# Designing an antibody against Type II secretion system protein G: a walk through the edits

The target is Type II secretion system protein G from *Methylophaga*, possibly only one domain of it. Proteins of this family are the major building block of the short, pilus-like fibre in a bacterial secretion machine.

Target sequence: MLSIIFIAFINNYDTTDTKLTAQENVLRHELIVMRSAITQYHSVMNTYPHSLEQLVDTGYLRHIPVDPITNSHETWELIRHAETDEVISDVRSGSRLMSSKGTPYSDW

The starting antibody used a site made of helix and loop. Its heavy chain faced the target's Met45, Asn46, Thr47, His50, Asp57, Thr58 and Tyr60. Its light chain faced Gln40, Val44, Asn46, Gly59 and Tyr60. The site was therefore mixed: greasy patches, an acidic residue, and exposed backbone.

The binder is an antibody Fv. H: marks its heavy chain and L: its light chain, each numbered sequentially from its first residue. Residues without a prefix belong to the target.

Starting binder: VH: QVQLVQSGAEVAKPGTSVKLSCKASGYTSKYIIIQWVKQRPGQGLEWIGTIDLQSGYTGYAQKFQGKATLTADKSSKTVYMHLSSLASEDSAVYYCARHGSYTTKLKNYWGQGTSVTVSS VL: DIVMTQSHLSMSTSLGDPVSITCKASQDVGGFVAWYQQKPGQSPRRLIYSASSRDIGVPDRFTGSGAGTDFTFTISSVQAEDLAVYYCQQYFSRPLTFGGGTKLEIK

Folding the sequences together gives this model.
């Protein structure tokens, strides 16, 4: 009885920790990909893109990824360029949740 | 229908200038990126530069710095290319083309080209 | 500047045969390569973007492959209307250089 309950508890804890770790690794990767696309667009166009959709349209981003924390591709926070709010210079998670590292996902 | 319509052929004397136009017709998006391409007779395609129609920001190939100047009129969705100090090597067909993915059903991403002939 | 090299200025093939046209970049351009067809007296037409994605209305016989520095454009069964010059273009960094073009001729 105790051994089965203990094994089930350990397996459930392992599975939950593994899932969150995978989601956070996906988020890190997606942020790098989108930021690389913004940088690549800027290096070619001498200006920042107006949206993530424009990065897809111009071929620098294959698709707008799903944020694994919000489970949506529509919740990305777009950081506007200081000189004009028509273009974006960065992207962040739109989640208000704290990460496993104790930092908000929106700061990553 | 989405298309790029370019201005008519130009014949010019050496040392003068010309201004070519490229009008984006049928586009609903205000975010249109136009690239310009040169093709001399019997030769390949040569990239000149790009312009963001909304912001007017430009980027040029180094070879065309000072030769070509791109401007935009966002109200008419028209971009212009000014070629200065014309010489025989500027005789070419000049294309405008949209830079972008074409996930819509529209296919007209290149203008018809404008022939520029520089002769004395 | 990134140089895009198409090693063959022209290629001959027979109707119905496959043909492959290569393009080599002087540095890594990821997958940011497009392929264009230009028939005599016409504007270029984009057939392939992102190295392997066909544009809308492009027949299945046209395919693209490659990443990094080595890119291939293939026509699986050449048709009479495929007689054209084919260009690769990188759009990884400006200037957005084209290859020199490969003229497809039919025997």
């Amino acid at each position: 009885m105790l051994s089965i309950i203990f094994i089930a508890f350990i397996n459930n804890y392992d599975t939950t920790d593994t899932k969150l770790t995978a989601q956070e690794n996906v988020l890190r990767h997606e942020l790098i990909v989108m930021r690389s696309a913004i940088t690549q667009y800027h290096s070619v166009m001498n200006t920042y893109p107006h949206s993530l959709e424009q990065l897809v349209d111009t071929g620098y981003l294959r698709h707008i990824p799903v944020d694994p924390i919000t489970n949506s591709h529509e919740t990305w926070e777009l950081i506007r360029h200081a000189e004009t709010d028509e273009v974006i210079s960065d992207v962040r998670s739109g989640s208000r949740l704290m990460s496993s590292k104790g930092t908000p996902y929106s700061d990553w | 229908q989405v298309q790029l319509v370019q201005s008519g052929a130009e014949v010019a004397k050496p040392g003068t200038s010309v201004k070519l136009s490229c009008k984006a017709s049928g586009y609903t998006s205000k975010y249109i990126i136009i690239q310009w391409v040169k093709q001399r007779p019997g030769q390949g395609l040569e990239w000149i530069g790009t312009i963001d129609l909304q912001s007017g920001y430009t980027g040029y190939a180094q070879k065309f710095q000072g030769k070509a100047t791109l401007t935009a009129d966002k109200s008419s969705k028209t971009v212009y290319m000014h070629l200065s100090s014309l010489a025989s090597e500027d005789s070419a067909v000049y294309y405008c083309a949209r830079h972008g993915s074409y996930t819509t059903k529209l296919k007209n991403y290149w203008g018809q080209g404008t022939s520029v002939t520089v002769s004395s | 500047d990134i140089v895009m090299t198409q090693s063959h200025l022209s290629m001959s093939t027979s109707l119905g045969d496959p043909v492959s046209i290569t393009c080599k970049a002087s540095q890594d351009v990821g997958g940011f390569v497009a392929w264009y067809q230009q028939k005599p007296g016409q504007s270029p037409r984009r057939l392939i973007y992102s190295a392997s994605s066909r544009d809308i209305g492009v027949p299945d016989r046209f395919t693209g492959s490659g990443a990094g520095t080595d890119f291939t454009f293939t026509i699986s069964s050449v048709q009479a209307e495929d007689l054209a010059v084919y260009y690769c273009q990188q759009y990884f960094s400006r200037p957005l250089t084209f290859g020199g073009g490969t003229k497809l001729e039919i025997k």

Both the structures and the verdicts on binding came from computation; nothing here was measured in a laboratory. Each round was compared with the working design, the best found up to then.

## Round 1: H:Tyr57 to Arg, L:Phe32 to Arg, L:Arg94 to Val

One would have expected this triple variant to bind the target much more weakly than the working design, which stayed as it was. Before the edits, H:Tyr57 in CDR-H2 packed against Thr47, L:Phe32 in CDR-L1 against Gly59 and Tyr60, and L:Arg94 in CDR-L3 against Val44 and Asn46. Afterwards the model could not place the binder reliably. Swapping two aromatic rings for charged side chains may have been costly, but the edits cannot be separated.

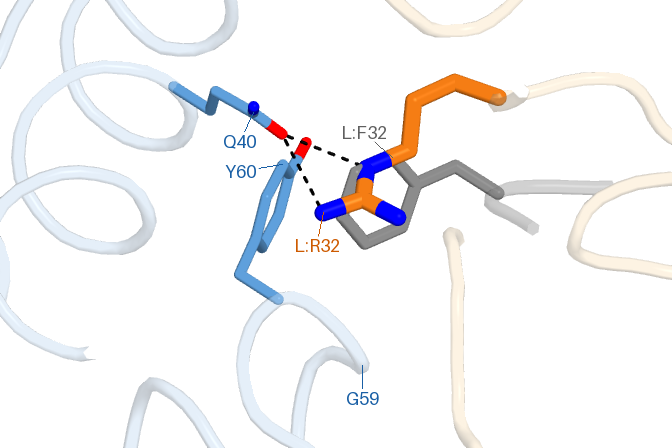
Close-up of L:Phe32 to Arg near Gln40, Gly59 and Tyr60, with the old side chain in gray, the new one in orange and the target's residues in blue. Here and below, any dashes link polar atoms that lie close in one sampled model; the text counts only contacts that most of the models share.

## Round 2: H:Tyr31 to Phe, H:Thr58 to Val, L:Ser50 to Ile

What this trio produced, by prediction, was tighter binding to the target, and all three edits were carried forward. H:Phe31 in CDR-H1 still packed against His50, and the backbone of H:Val58 in CDR-H2 kept its hydrogen bond to Asn46. The larger change was in CDR-L2. L:Ser50 had made only marginal contact with Gly59, whereas L:Ile50 packed against Arg62 and hydrogen-bonded to it through its backbone. The unedited L:Ser52 and L:Ser53 also gained hydrogen bonds to Arg62. The bulkier isoleucine probably helped by filling space there.

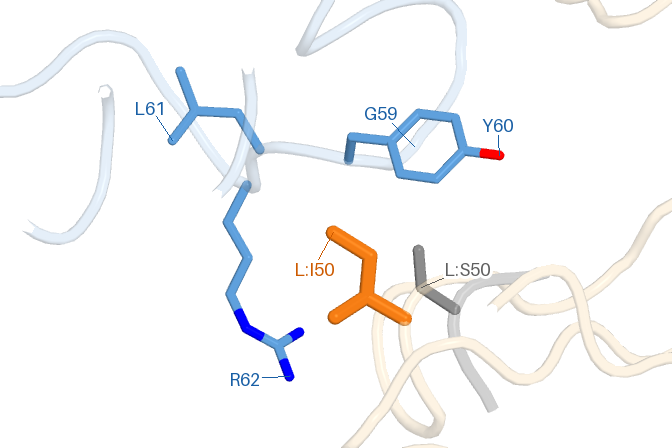
Close-up of L:Ser50 to Ile beside Gly59, Tyr60, Leu61 and Arg62.

## Round 3: H:Val58 to Leu, H:Gly100 to Thr

It was this pair that was evaluated next, and the resulting binder was predicted to be about as tight as the working design, which was kept. H:Leu58 lost the backbone hydrogen bond to Asn46, while H:Thr100 in CDR-H3 gained packing against Thr58 and Gly59. The whole binder also shifted, and H:Asp52 lost its hydrogen bond to His50. Gains and losses may simply have offset each other.

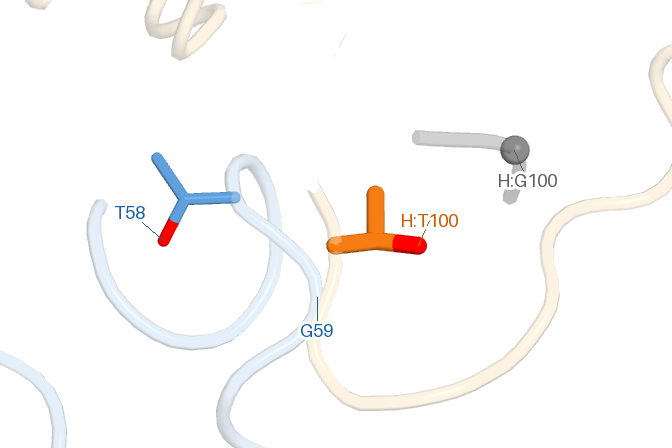
Close-up of H:Gly100 to Thr near Thr58 and Gly59, with the old binder laid onto the new pose.

## Round 4: H:Ile33 to Thr, H:Gly59 to Ala, L:Phe92 to Leu

Relative to the working design, this combination seemed, in the computed ranking, to favor complex formation with the target, and its three edits were adopted. H:Ile33 in CDR-H1 had packed against Met45. H:Thr33 kept that contact and added hydrogen bonds to Tyr41 and Gln54. In CDR-H2, H:Ala59 packed against Met45, where glycine had made only slight contact. L:Leu92 in CDR-L3 kept both the packing and the backbone hydrogen bond to Gln40. Threonine's hydroxyl group plausibly suited the polar neighbors, though the edits were tested together.

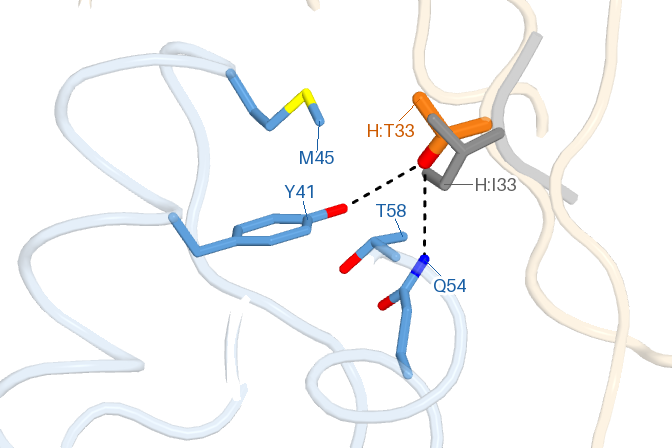
Close-up of H:Ile33 to Thr near Tyr41, Met45, Gln54 and Thr58.

## Round 5: H:Thr104 to Pro, L:Tyr91 to Lys

This pair probably made no real difference to binding, according to the prediction, and the working design was retained. H:Thr104 in CDR-H3 had no lasting contact with the target, nor did its proline replacement. In CDR-L3, L:Tyr91 had packed against Gly59 and Tyr60 and hydrogen-bonded to the backbone of Gly59. L:Lys91 kept the Tyr60 packing and its own backbone hydrogen bond to Tyr60, and its side chain bonded to the backbone of Thr58 instead. Elsewhere, H:Arg98 formed a salt bridge with Asp57, but L:Leu92 no longer packed against Gln40.

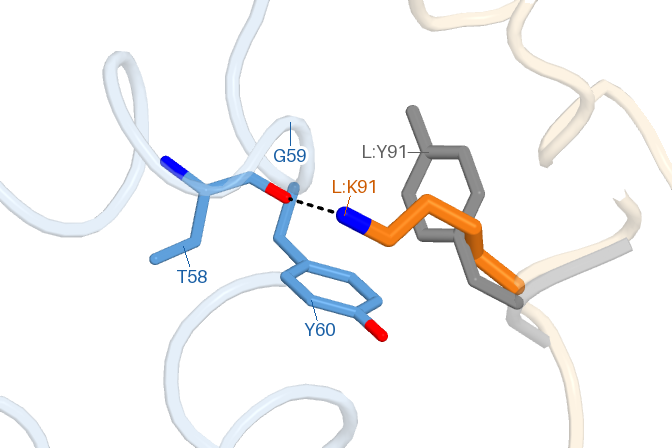
Close-up of L:Tyr91 to Lys, made alongside H:Thr104 to Pro, near Thr58, Gly59 and Tyr60.

## Round 6: H:Phe31 to Glu, H:His99 to Phe, L:Leu92 to Asp

One would have expected this variant to bind the target far more weakly than the working design, which was left unchanged. H:Phe31 had packed against His50, H:His99 in CDR-H3 against Asp57 and Thr58, and L:Leu92 against Gln40. With the edits, no trustworthy placement emerged. Putting acidic groups where two apolar side chains had packed is a plausible cause, but not a proven one.

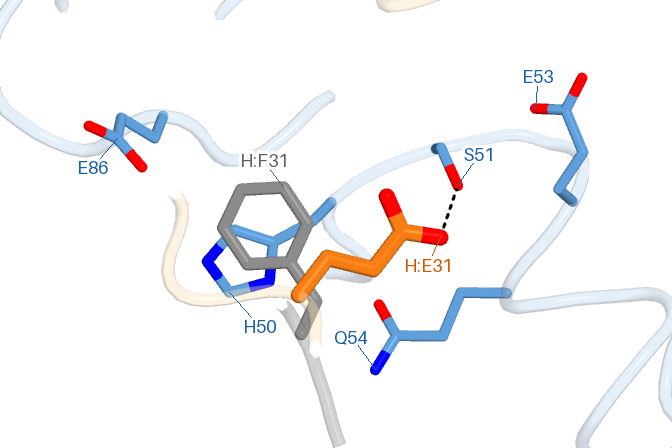
Close-up of H:Phe31 to Glu near His50, Ser51, Glu53, Gln54 and Glu86.

## Round 7: H:Ser55 to Gln, H:Gly100 to Asp, H:Thr103 to Ile

What these three edits produced, in the computed ranking, was much weaker binding to the target, so none was kept. Locally there were gains: H:Gln55 in CDR-H2 packed against His50, and H:Ile103 in CDR-H3 packed against Tyr60 and formed a backbone hydrogen bond to Arg62. Yet the binder shifted, and the hydrogen bonds from H:Thr33 to Tyr41 and Gln54, and from H:Asp52 to His50, disappeared. The new contacts perhaps came at the expense of better ones.

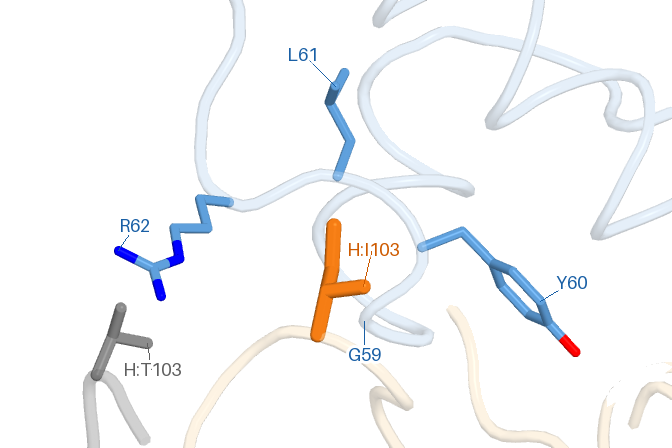
Close-up of H:Thr103 to Ile near Gly59, Tyr60, Leu61 and Arg62, with the old binder laid onto the new pose.

## Round 8: H:Thr33 to Val, H:Ala59 to Leu, L:Ser53 to Trp

It was this trio that was evaluated, and the result was predicted to be a far looser binder than the working design, which stood. H:Val33 lost the hydrogen bonds to Tyr41 and Gln54 and kept only slight contact with them. H:Leu59 still packed against Met45, and L:Trp53 in CDR-L2 packed against Arg62 in place of serine's hydrogen bond. Valine is close to threonine in size but has no hydroxyl, so lost polarity may explain part of the drop.

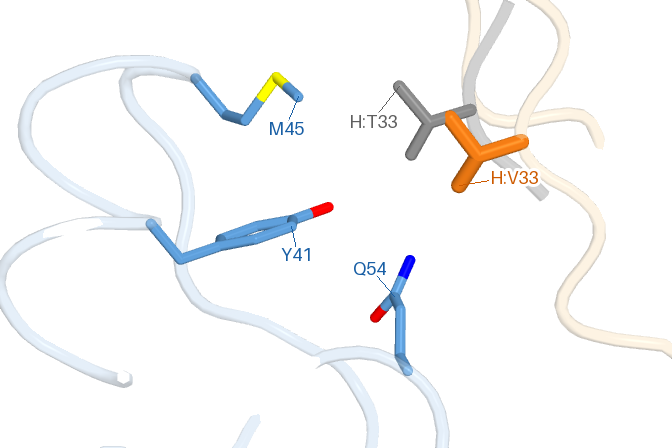
Close-up of H:Thr33 to Val near Tyr41, Met45 and Gln54.

## Round 9: H:Tyr102 to Gly, L:Leu92 to Phe

Relative to the working design, this pair seemed, by prediction, to disfavor complex formation with the target, and it was set aside. Both positions kept their listed contacts: the backbone of H:Gly102 in CDR-H3 still bonded to Asp57, and L:Phe92 still packed against Gln40 and bonded to it through its backbone. The one recorded loss was H:Thr33's packing against Met45. These contacts do not really explain the result.

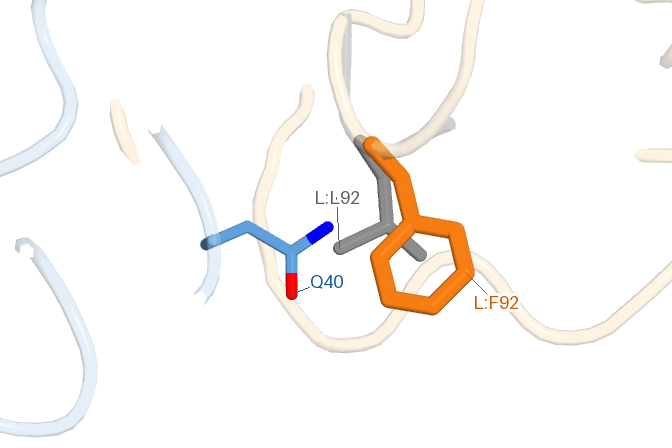
Close-up of L:Leu92 to Phe near Gln40.

## Round 10: H:Lys30 to Asn, L:Tyr91 to Lys

This pair probably improved binding, according to the prediction, and both edits joined the working design. H:Lys30 in CDR-H1 had made only slight contact with Glu86, and H:Asn30 made none that lasted. L:Lys91 behaved as in round 5, with its side chain bonded to the backbone of Thr58. The H:Arg98 salt bridge with Asp57 also returned, along with a hydrogen bond from L:Arg46 to the backbone of Asp57. Since lysine 91 had brought no gain beside H:Pro104, its partner evidently mattered, though the contacts do not show how.

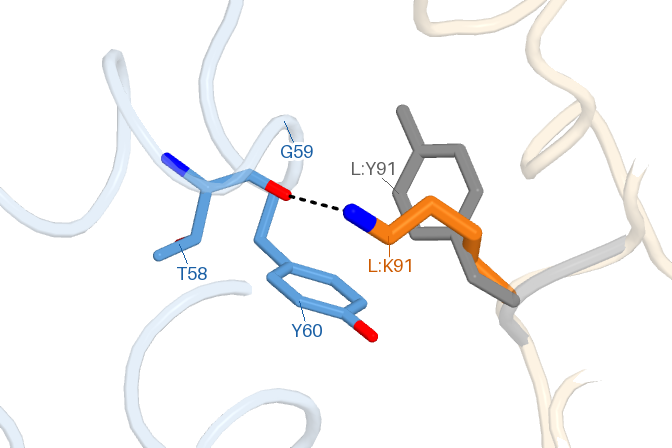
Close-up of L:Tyr91 to Lys, made alongside H:Lys30 to Asn, near Thr58, Gly59 and Tyr60.

## Round 11: H:Thr33 to Val, H:Gly100 to Ile, L:Lys91 to Tyr

One would have expected this variant to bind the target far more weakly than the working design, which was not altered. H:Thr33 had been hydrogen-bonded to Tyr41 and Gln54, and L:Lys91 to the backbone of Thr58. The model gave no dependable arrangement for the new binder. Earlier designs had carried L:Tyr91 without such trouble, so suspicion falls more on the two heavy-chain edits, both of which brought in apolar side chains.

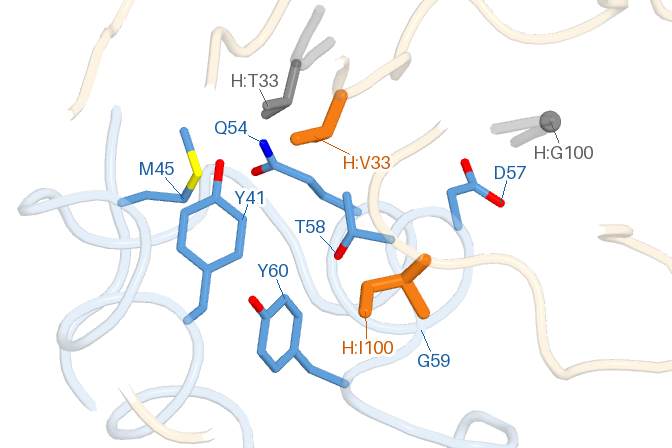
Close-up of H:Thr33 to Val and H:Gly100 to Ile, near Tyr41, Met45, Gln54, Asp57, Thr58, Gly59 and Tyr60.

## Round 12: L:Phe32 to Tyr, L:Tyr49 to Glu

What this pair produced was, by prediction, much weaker binding to the target, and the working design remained. L:Tyr32 kept the packing against Gln40 and Tyr60. L:Tyr49, a framework residue, had packed against Gly59 and Arg62 and hydrogen-bonded to the backbone of Arg62; L:Glu49 kept only the Gly59 contact. Losing the broad aromatic ring is a likely contributor.

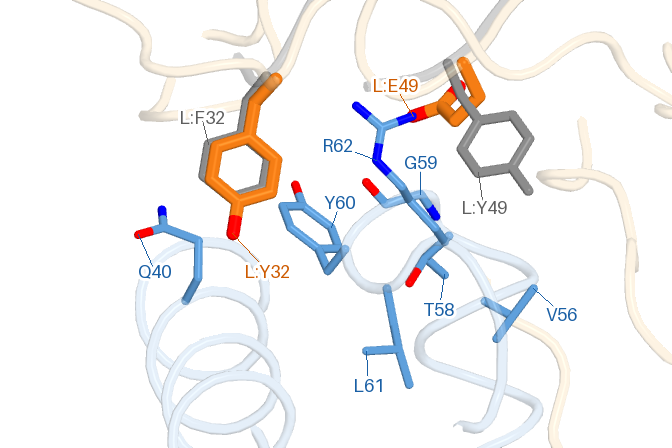
Close-up of L:Phe32 to Tyr and L:Tyr49 to Glu, near Gln40, Val56, Thr58, Gly59, Tyr60, Leu61 and Arg62.

## Round 13: L:Phe32 to Ile, L:Lys91 to Val

It was this pair that was evaluated, and the outcome was predicted to be a looser binder than the working design, so neither edit was kept. L:Ile32 packed against Tyr60 but no longer against Gln40. L:Val91 kept its backbone bond to Tyr60 but lost the side-chain bond to the backbone of Thr58, as expected for a side chain that cannot hydrogen-bond.

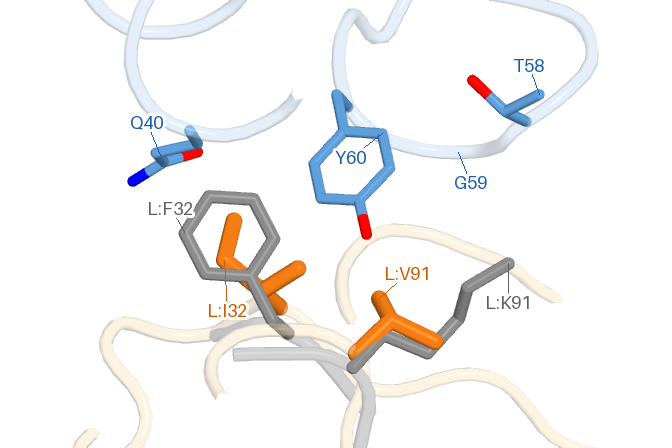
Close-up of L:Lys91 to Val and L:Phe32 to Ile, near Gln40, Thr58, Gly59 and Tyr60.

## Round 14: H:Tyr57 to Trp, H:Tyr102 to Arg

Relative to the working design, this pair seemed, in the computed ranking, to leave complex formation with the target about the same, and the working design was kept. H:Trp57 packed against Asn46 as well as Thr47. H:Arg102 packed against Glu53, as tyrosine had, and added a salt bridge to it. Opposite charges explain the new bridge, but not why it brought no predicted gain.

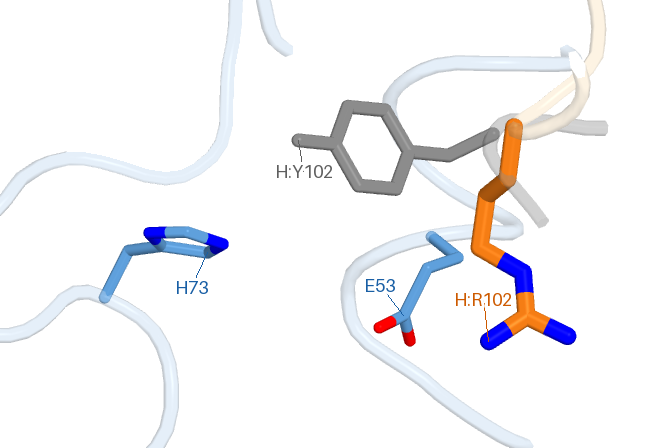
Close-up of H:Tyr102 to Arg near Glu53 and His73.

## Round 15: H:Ile32 to Leu, H:Asp52 to Leu, L:Leu96 to Ser

This trio probably impaired binding badly, according to the prediction, and was dropped. H:Asp52 in CDR-H2 had packed against His50 and hydrogen-bonded to it, and L:Leu96 in CDR-L3 had packed against Val44. H:Ile32 had made only slight contact with Gln54. No reliable pose followed. Leucine cannot replace aspartate's hydrogen bond, and serine offers less apolar surface than leucine; either could have contributed.

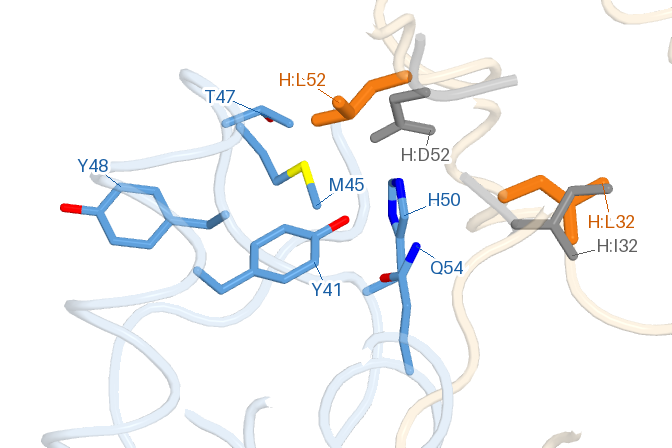
Close-up of H:Asp52 to Leu and H:Ile32 to Leu, near Tyr41, Met45, Thr47, Tyr48, His50 and Gln54, with the variant laid onto the earlier design's pose.

## Round 16: H:Asp52 to Asn, H:Gln54 to His, L:Tyr49 to Thr

One would have expected this variant to bind the target far more weakly than the working design, which again stood. H:Asn52 packed against Thr47 and lost both contacts with His50. H:His54 lost its packing against His50 too, and L:Thr49 lost Arg62 while keeping Gly59. Aspartate's negative charge, absent in asparagine, may matter beside a histidine.

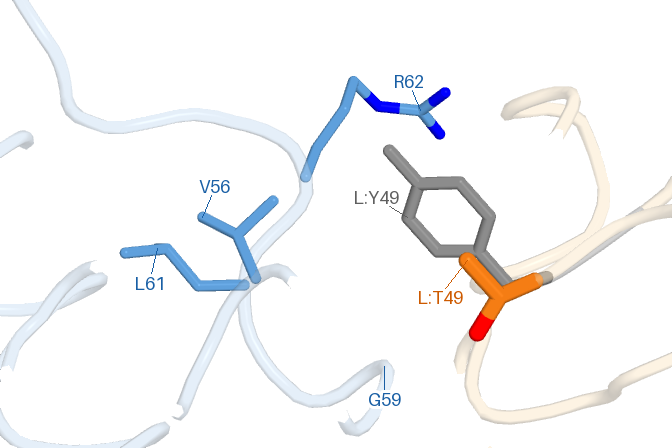
Close-up of L:Tyr49 to Thr near Val56, Gly59, Leu61 and Arg62.

## The final design

The best design overall was the one reached in round 10, predicted to bind far better than the start. It carried H:Asn30, H:Phe31, H:Thr33, H:Val58, H:Ala59, L:Ile50, L:Lys91 and L:Leu92.

Final binder: VH: QVQLVQSGAEVAKPGTSVKLSCKASGYTSNFITIQWVKQRPGQGLEWIGTIDLQSGYVAYAQKFQGKATLTADKSSKTVYMHLSSLASEDSAVYYCARHGSYTTKLKNYWGQGTSVTVSS VL: DIVMTQSHLSMSTSLGDPVSITCKASQDVGGFVAWYQQKPGQSPRRLIYIASSRDIGVPDRFTGSGAGTDFTFTISSVQAEDLAVYYCQQKLSRPLTFGGGTKLEIK

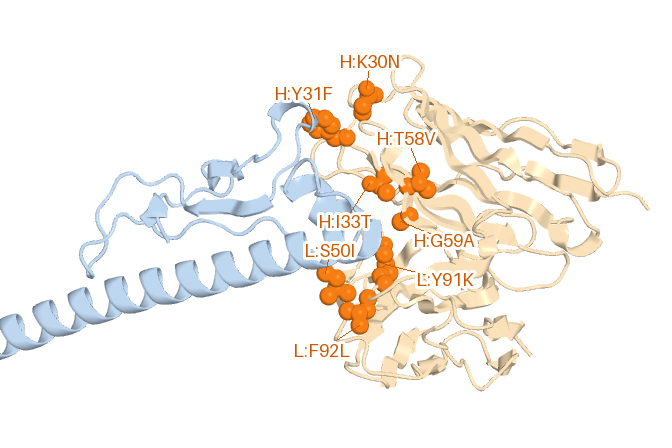
The whole final complex, with the target in pale blue, the binder in pale orange and the side chains that differ from the start as orange spheres.

## What this target wants from a binder

The predictions favor a heavy chain that combines polar and apolar contacts. Position H:33 favors threonine, which can reach Tyr41 and Gln54; valine appeared in two much poorer combinations. H:52 favors aspartate beside His50, since both leucine and asparagine came with large losses. H:31 favors an aromatic residue, and glutamate there is best avoided. H:57 also appears to suit an aromatic ring, as tyrosine or tryptophan. Small H:Ala59 suits Met45, and H:Arg98 pairs with Asp57, though that arginine was never varied.

On the light chain, L:49 favors tyrosine against Gly59 and Arg62, as glutamate and threonine both lost the Arg62 contacts. L:50 favors isoleucine near Arg62. L:32 favors phenylalanine; arginine and isoleucine came with losses, and tyrosine remains unresolved. L:91 favors lysine, which reaches the backbone of Thr58, though its benefit depended on its partner. L:92 favors leucine, and L:96 an apolar side chain against Val44.

The predictions warn against putting charge in place of packed apolar or aromatic residues, and against new contacts that shift the whole binder. Most edits were tested in groups, so these are leanings, not isolated effects.